Mutating a minibinder against Replication factor A protein 3

The target was Replication factor A protein 3 from Diversisporales, possibly just one domain of it.

Target sequence: MSDVINKATPRINSTLLSKYRNEVVRLIGRVKESSKNSAVLEASDKGQIRILLSPETILQANKIVEIIGRVRDDHSLQELNTTNFGEEFDLDLYENAVQVAQKYSKLFF

Starting binder: QPNAYKKASPKLKKKAKKLLLKKLKKAVKEDGEKPSDMLEKIVEIHMKAQFYGDGTDADVEAAIKRLEQ

This is the structural model for those sequences.
């Protein structure tokens, strides 16, 4: 836990999953569907990502959420924490923030 | 209130936003590019994502210190 907190937790989109395999990342997306222990989110780049949910986590379709999770070898994201951002978060603008943070990563947390 | 530390003060968030924007504009200029008018919106949505609901004053102060160095 302390090592994850002491490293930047990258903000990613769907195309960045392969870059961060087995690392903890932050993904913001819109819930497309949700079932027991899994969900599909649409990320800021429109890519779909399968989320492996902890048993206690319930997501609602069409809500925007932030998943902090570990990228699995199959590019699914294993959820460690979920924050609900509601319905009004601007995902299209956020994609620009993902790109800028990748380029200027030392300025971003 | 103790739970307010999960929600950093607006003044601290504004200071962090302005500092990040200043540093980002400088980095963009050093790359030989003109800073876009979009950069402030990008920094704002980053701040919303980073500190919305879960950011504490200590988290924002740490970010400010890191940016000031």
């Amino acid at each position: 836990m302390s090592d994850v907190i002491n490293k930047a937790t990258p903000r990613i989109n769907s195309t960045l999953l392969s870059k961060y395999r087995n690392e903890v990342v932050r993904l913001i997306g819109r819930v497309k569907e949700s079932s027991k222990n899994s969900a599909v989110l649409e990320a800021s780049d429109k890519g779909q990502i399968r989320i492996l949910l902890s048993p206690e986590t319930i997501l609602q379709a069409n809500k925007i959420v932030e998943i902090i999770g570990r990228v699995r070898d199959d590019h699914s994201l294993q959820e460690l924490n979920t924050t609900n951002f509601g319905e009004e978060f601007d995902l299209d603008l956020y994609e620009n923030a993902v790109q800028v943070a990748q380029k200027y990563s030392k300025l971003f947390f | 209130q103790p739970n307010a530390y999960k929600k950093a003060s607006p003044k601290l968030k504004k200071k962090a936003k302005k500092l990040l924007l200043k540093k980002l504009k400088k980095a963009v200029k050093e790359d030989g590019e003109k800073p876009s008018d979009m950069l402030e919106k990008i920094v704002e949505i980053h701040m919303k994502a980073q500190f919305y609901g879960d950011g504490t004053d200590a988290d924002v102060e740490a970010a400010i210190k890191r940016l000031e160095q």

All structures and binding outcomes here are predictions, with no measured affinities behind them.

1. A27G, Q50L and F51M together were expected to hurt badly relative to the starting binder, which served as the reference (the best design so far). The mutant could not be placed reliably on the target. In the reference, Ala27 in helix 1 lay against target Tyr104, while Gln50 and Phe51 in helix 2 touched target Phe109. Gln50 also hydrogen-bonded to target Arg11. Leucine cannot make that side-chain bond and glycine tends to loosen helices, so either might have contributed.

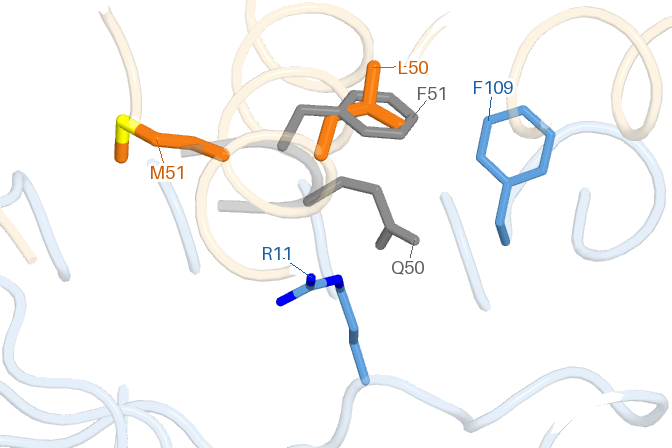
Q50L and F51M laid onto the reference pose by target Arg11 and Phe109, with old side chains gray, new ones orange and target residues blue. These views use one predicted model apiece and draw its polar contacts as dashes; the text goes by what most predictions agree on, which may be fewer bonds.

2. Combining L24M, V28A and I42T was also expected to hurt a great deal. In helix 1, Met24 kept leucine's contacts with target Tyr104, Leu107 and Phe108 but lost Val100, and Ala28 only grazed the Tyr104 that valine had rested on. Thr42 in helix 2 still met target Asn96, Ala97 and Val100, while binder Leu20 lost target Phe108. Thinner coverage of this hydrophobic surface was a plausible cause.

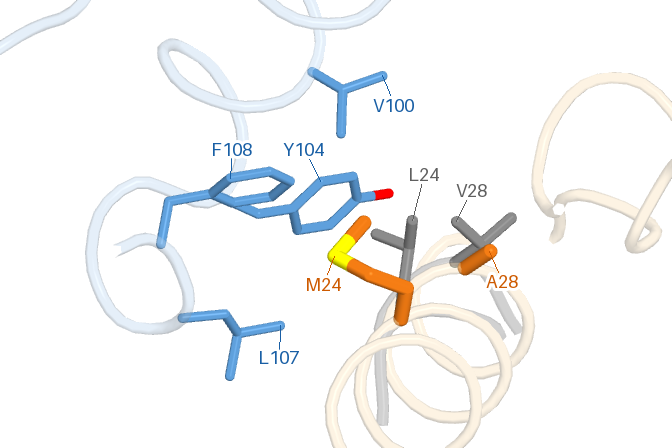
L24M and V28A with target Val100, Tyr104, Leu107 and Phe108.

3. The mutant with D31I, I42E and R66Y was expected to hurt severely, and it yielded no trustworthy complex. Isoleucine could not reproduce the hydrogen bond from binder Asp31 to target Tyr104. Glu42 would have brought a charge to the largely nonpolar spot by target Ala97 and Val100. Arg66 in helix 3 had leaned on target Phe109, but how tyrosine behaved there remained unknown.

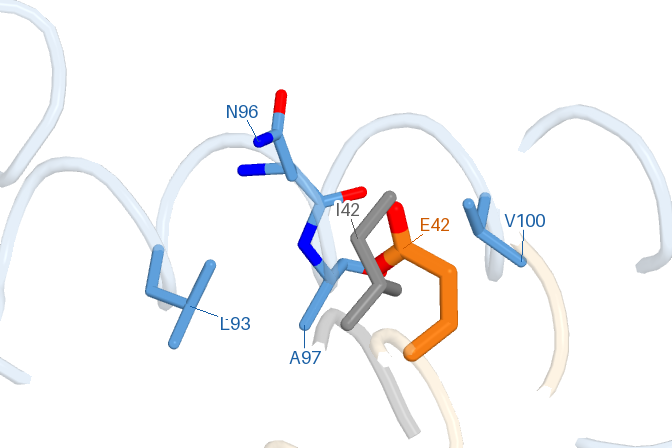
I42E beside target Leu93, Asn96, Ala97 and Val100.

4. I45D with F51P was expected to hurt heavily, and the binder shifted. Ile45 in helix 2 had nestled against target Phe89, Leu93 and Tyr94; aspartate gave these up for a salt bridge to target Arg11. Pro51 held no lasting contact, binder Gln50 lost its partners, and binder Ala49 left target Phe89, although Met38 gained target Leu93. The charge pair apparently could not repay the lost packing, and proline may have distorted the helix too.

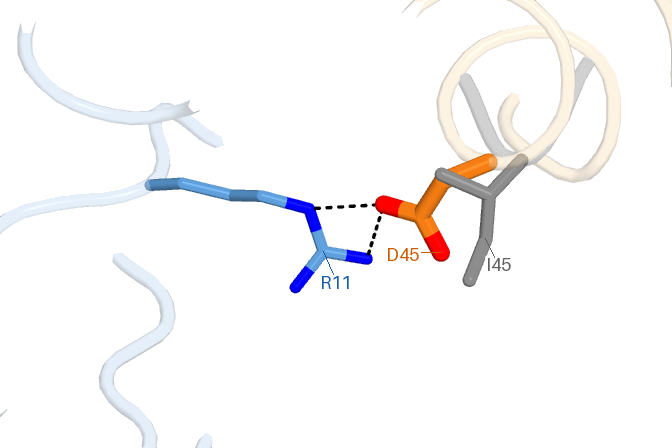
I45D and target Arg11, with the old binder laid onto the new pose.

5. Q50Y plus A63M was expected to make no real difference, so the reference stayed. Tyr50 only brushed target Arg11, without glutamine's hydrogen bond or its contact with target Phe109. Met63 in helix 3 lost the contact alanine had made with Phe109. These interactions therefore seemed dispensable, at least in this combination.

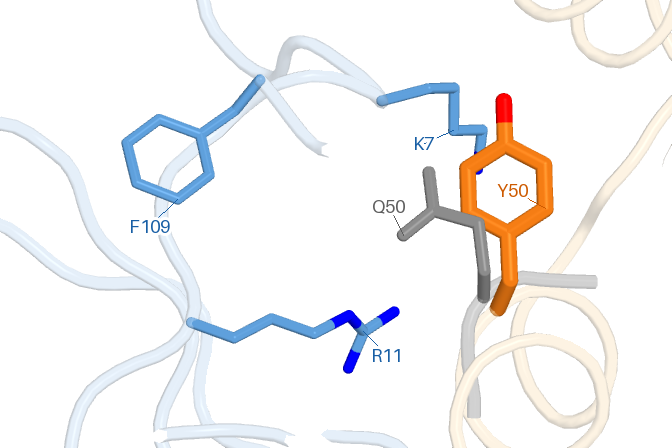
Q50Y near target Lys7, Arg11 and Phe109.

6. I45Y and Q50I were expected to hurt by a wide margin. Tyr45 still reached target Phe89, Leu93 and Tyr94, but the binder moved and Ile50 found no stable partner. Binder Ala49 lost target Phe89 and picked up a backbone hydrogen bond to target Arg26. The larger ring may have pushed helix 2 out of its seat, though the effect of Ile50 could not be separated.

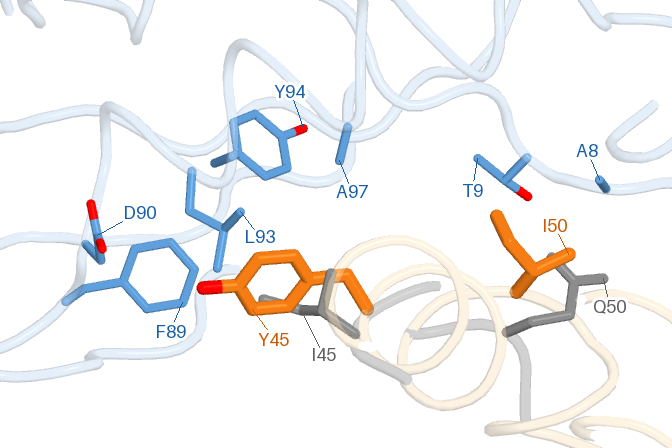
I45Y and Q50I with target Ala8, Thr9, Phe89, Asp90, Leu93, Tyr94 and Ala97, the old binder laid onto the new pose.

7. Taken together, I42M, F51L and A63G were expected to hurt. Met42 preserved isoleucine's contacts with target Asn96, Ala97 and Val100. However, Leu51 lost target Phe109, Gly63 hardly reached it, and binder Gln50 stopped bonding to target Arg11, while binder Tyr52 gained target Phe89. Similar losses had been tolerated in mutant 5, so a poorer fit of flexible methionine, or glycine weakening helix 3, may have mattered.

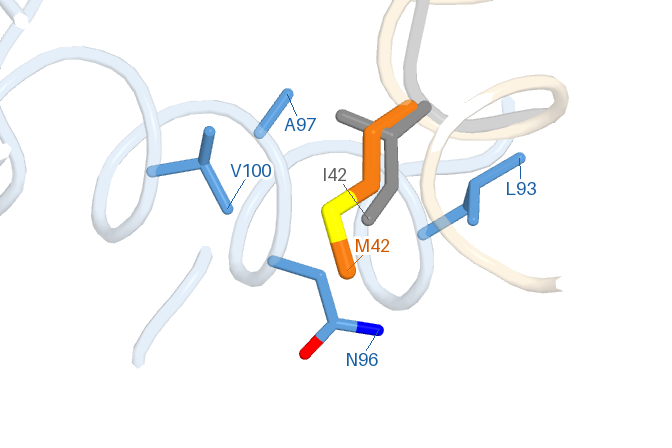
I42M against target Leu93, Asn96, Ala97 and Val100.

8. The pair K41M and I45F was likewise expected to hurt. Met41 in helix 2 lay on target Leu93 as lysine had. Phe45 kept target Phe89 and Tyr94 but left Leu93 and reached Arg11 and Ile28. Binder Ala49 and Gln50 lost their hold on target Phe89, Arg11 and Phe109, though binder Asp31 gained a salt bridge to target Lys103. As with tyrosine, a ring at 45 seemed to crowd the next helical turn.

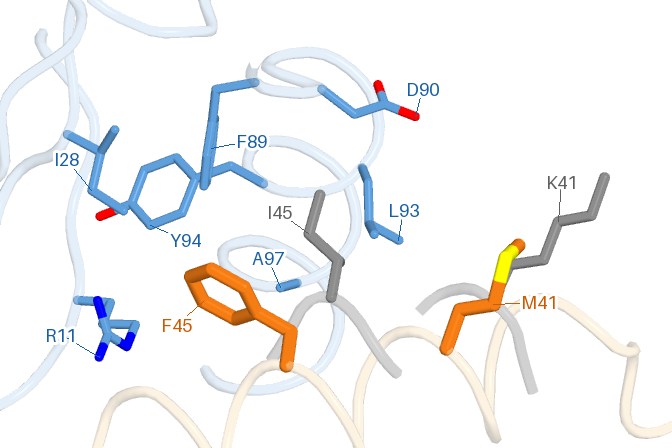
I45F and K41M among target Arg11, Ile28, Phe89, Asp90, Leu93, Tyr94 and Ala97.

9. I45K with Q50E was expected to hurt greatly. The pose slid, neither new side chain kept a consistent target contact, and binder Ala49 came off target Phe89. Glutamate could in principle have paired with target Arg11, but did not. Lysine's charge was probably a poor match for the hydrophobic patch that Ile45 had covered.

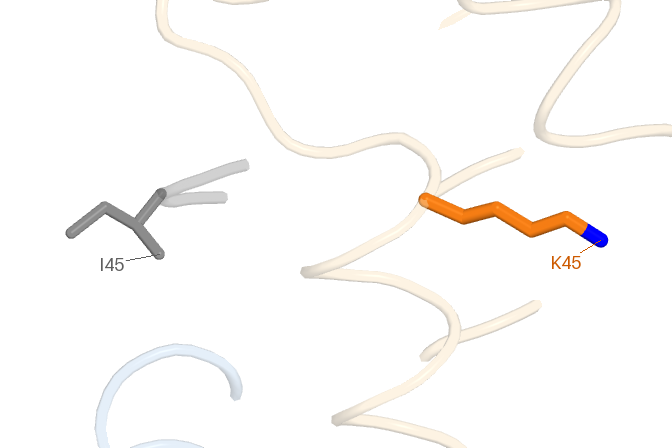
I45K with the old binder laid onto the new pose and no target residue near enough to draw.

10. A27I and I45K together were expected to hurt severely, leaving no dependable binding pose. This was another poor result with lysine at 45, now with binder Gln50 intact, which strengthened the suspicion against charge there. Isoleucine may also have been too bulky where binder Ala27 had sat against target Tyr104.

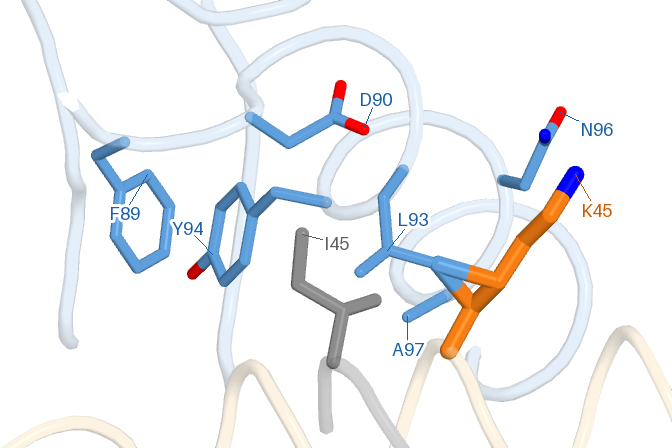
I45K near target Phe89, Asp90, Leu93, Tyr94, Asn96 and Ala97.

11. K23P, I42N and Q50D were expected to hurt badly as a set. Pro23 still touched target Leu107 as lysine had. Asn42 hydrogen-bonded to target Asn96 and kept Ala97 but lost Val100, and Asp50 formed a salt bridge with target Arg11. The new polar interactions presumably failed to offset the lost hydrophobic contact, the strain of proline in helix 1, or both.

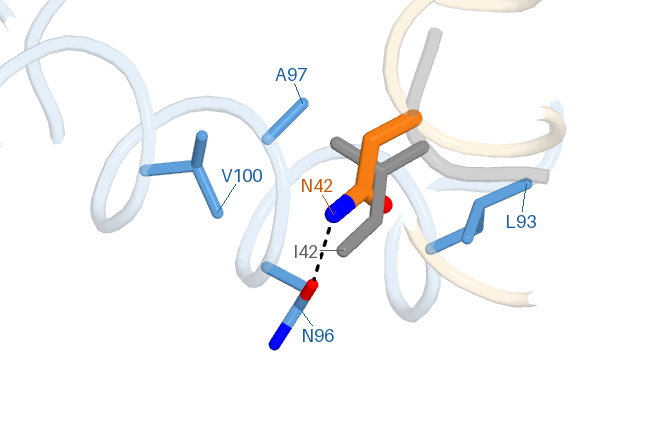
I42N with target Leu93, Asn96, Ala97 and Val100.

12. L24Y plus R66V was expected to hurt. Tyr24 kept target Val100 and Phe108 but lost Tyr104 and Leu107. Binder Leu20 and Lys23 also came away from target Leu107, which binder Ala27 now touched, and the short Val66 no longer held target Phe109. The ring seemed to disturb how helix 1 lay on the target.

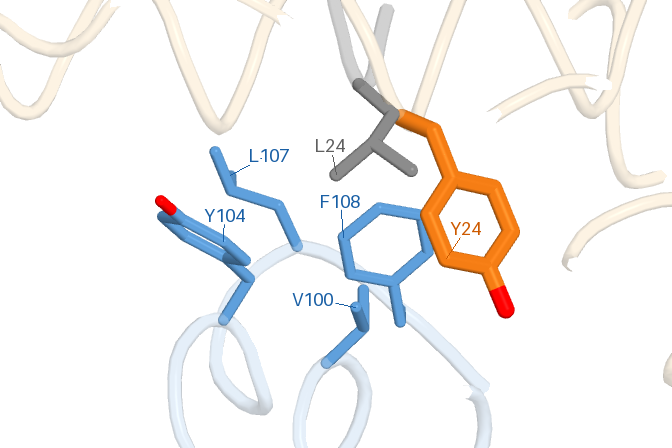
L24Y amid target Val100, Tyr104, Leu107 and Phe108.

13. F51Y, Y52R and R66K together were expected to help, and this mutant became the reference. In the loop after helix 2, Tyr52 had lacked a regular partner, whereas Arg52 lay against target Phe85 and hydrogen-bonded to its backbone. Lys66 replaced arginine's packing on target Phe109 with a hydrogen bond to that residue's backbone. Binder Tyr51 and Gln50 no longer held Phe109. Long, positively charged side chains suit exposed backbone oxygens, which may explain the gain, but no mutation was tested alone.

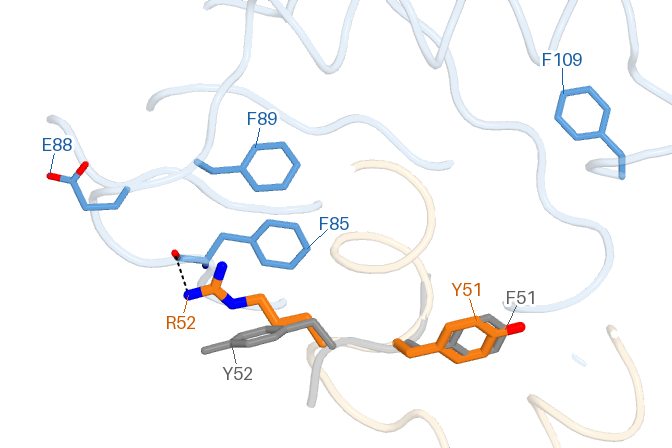
Y52R and F51Y with target Phe85, Glu88, Phe89 and Phe109.

14. Against the new reference, L24Y and Q50N were expected to hurt. Tyr24 met target Val100, Tyr104 and Phe108 but again missed Leu107. Asn50 kept the bond to target Arg11 and added one to the Phe109 backbone, while binder Lys66 lost its own. Binder Asp31, Val43 and Ala63 gained target Lys103, Phe108 and Phe109, respectively. Those additions did not rescue the mutant, suggesting again that leucine fitted better at 24.

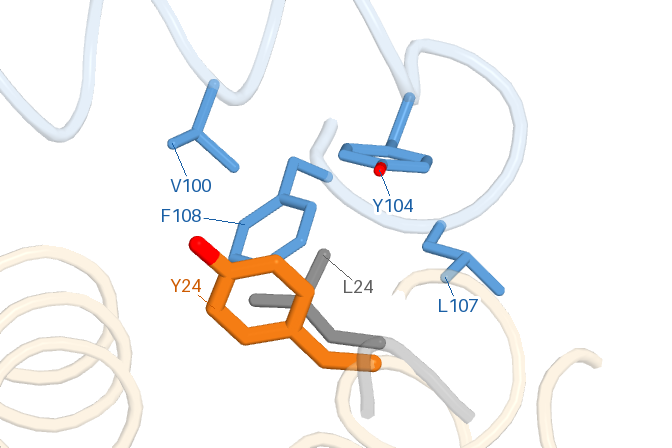
L24Y beside target Val100, Tyr104, Leu107 and Phe108.

15. M38K with G53H was expected to help, and both were carried into the next reference. Lys38 in helix 2 only skimmed target Leu93 and Asn96, like methionine before it. In the loop, Gly53 had hardly reached target Thr83, but His53 settled onto Thr83 and Phe85, while binder Arg52 let go of Phe85. A ring covering this strand surface was the more visible explanation, although lysine might also have suited the peripheral position 38.

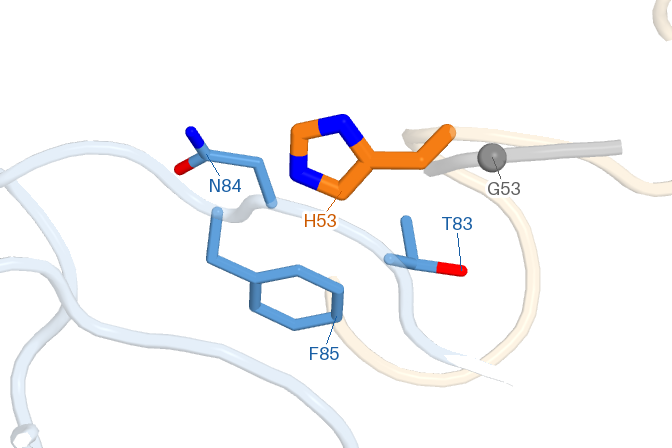
G53H next to target Thr83, Asn84 and Phe85.

16. A27P and Q50P were expected to hurt heavily, and the binder adopted a different pose. Pro27 lost alanine's contact with target Tyr104. In this reference, Gln50 had touched and hydrogen-bonded to target Lys7 and also bonded to Arg11, whereas Pro50 merely grazed target Arg26. Proline lacks a backbone hydrogen-bond donor and could have disrupted both helices.

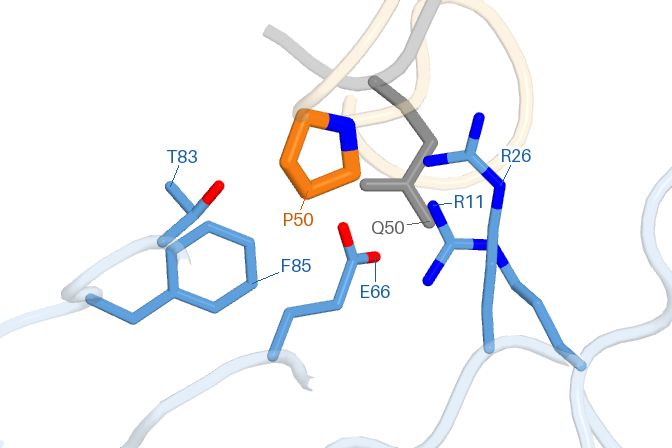
Q50P with target Arg11, Arg26, Glu66, Thr83 and Phe85, the old binder laid onto the new pose.

17. The combination L20P, K38F and L67F was expected to hurt greatly, and no convincing complex emerged. Binder Leu20 in helix 1 had rested on target Phe108, and Leu67 in helix 3 on target Leu107. Proline may have broken helix 1, or phenylalanine crowded position 67. What Phe38 did near target Leu93 and Asn96 could not be judged.

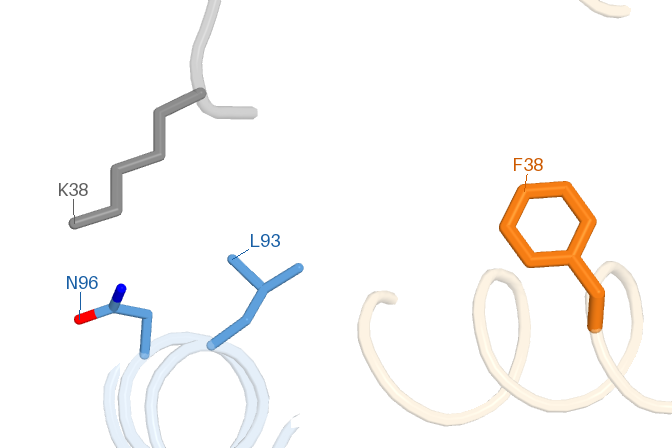
K38F laid onto the reference pose by target Leu93 and Asn96.

18. K38Y with K66W was expected to hurt, so the reference stood. Tyr38 pressed on target Leu93 and Asn96 and hydrogen-bonded to Asn96. Trp66 traded lysine's bond to the target Phe109 backbone for one to the Lys106 backbone, and lay against Asn6 and Phe109. Binder Ile45 gained target Asp90 and Arg52 regained Phe85, but Gln50 lost its interactions with target Lys7. That loss may have outweighed the gains, though the contacts gave no clear answer.

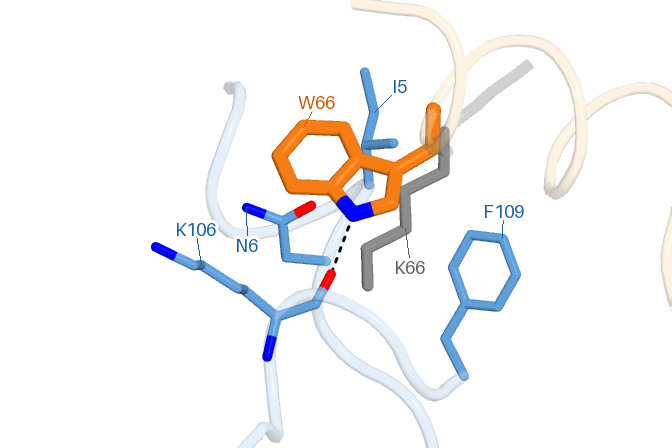
K66W with target Ile5, Asn6, Lys106 and Phe109.

The best design overall was mutant 15, which carried M38K, F51Y, Y52R, G53H and R66K. It was predicted to bind better than the start, with a confidently modelled interface.

Final binder: QPNAYKKASPKLKKKAKKLLLKKLKKAVKEDGEKPSDKLEKIVEIHMKAQYRHDGTDADVEAAIKKLEQ

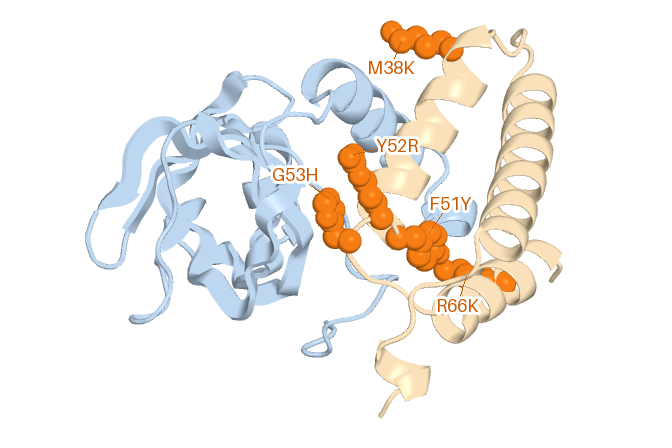
The whole final complex, with the target pale blue, the binder pale orange and side chains that differ from the start as orange spheres.

The predictions favored keeping the original hydrophobic core, with the caveat that mutations always came in groups. Binder Leu24 covered target Val100, Tyr104, Leu107 and Phe108, Ile42 met Asn96, Ala97 and Val100, and Ile45 met Phe89, Leu93 and Tyr94. Medium-sized aliphatic side chains seemed best at these positions, since every mutant that replaced one fared worse. Around them, small Ala27 and Val28 lay on target Tyr104, Ala49 on Phe89 and Tyr94, Leu20 and His46 on Phe108, and Leu67 on Leu107.

At the rim, the predictions favored polar side chains: histidine at 53 over target Thr83 and Phe85, lysine at 66 toward the Phe109 backbone, and Asp31 bonding to Tyr104. In the final model, binder Glu33 paired with target Lys103, while Gln50, Tyr51, Asp54 and Asp59 gathered around target Lys7. Position 50 had some latitude, having accepted tyrosine in an earlier background.

The predictions argued against charged or polar residues at 42 and 45, aromatic rings at 24 and 45, and proline or glycine within the helices. An extra salt bridge or hydrogen bond did not rescue any mutant that had disturbed the core.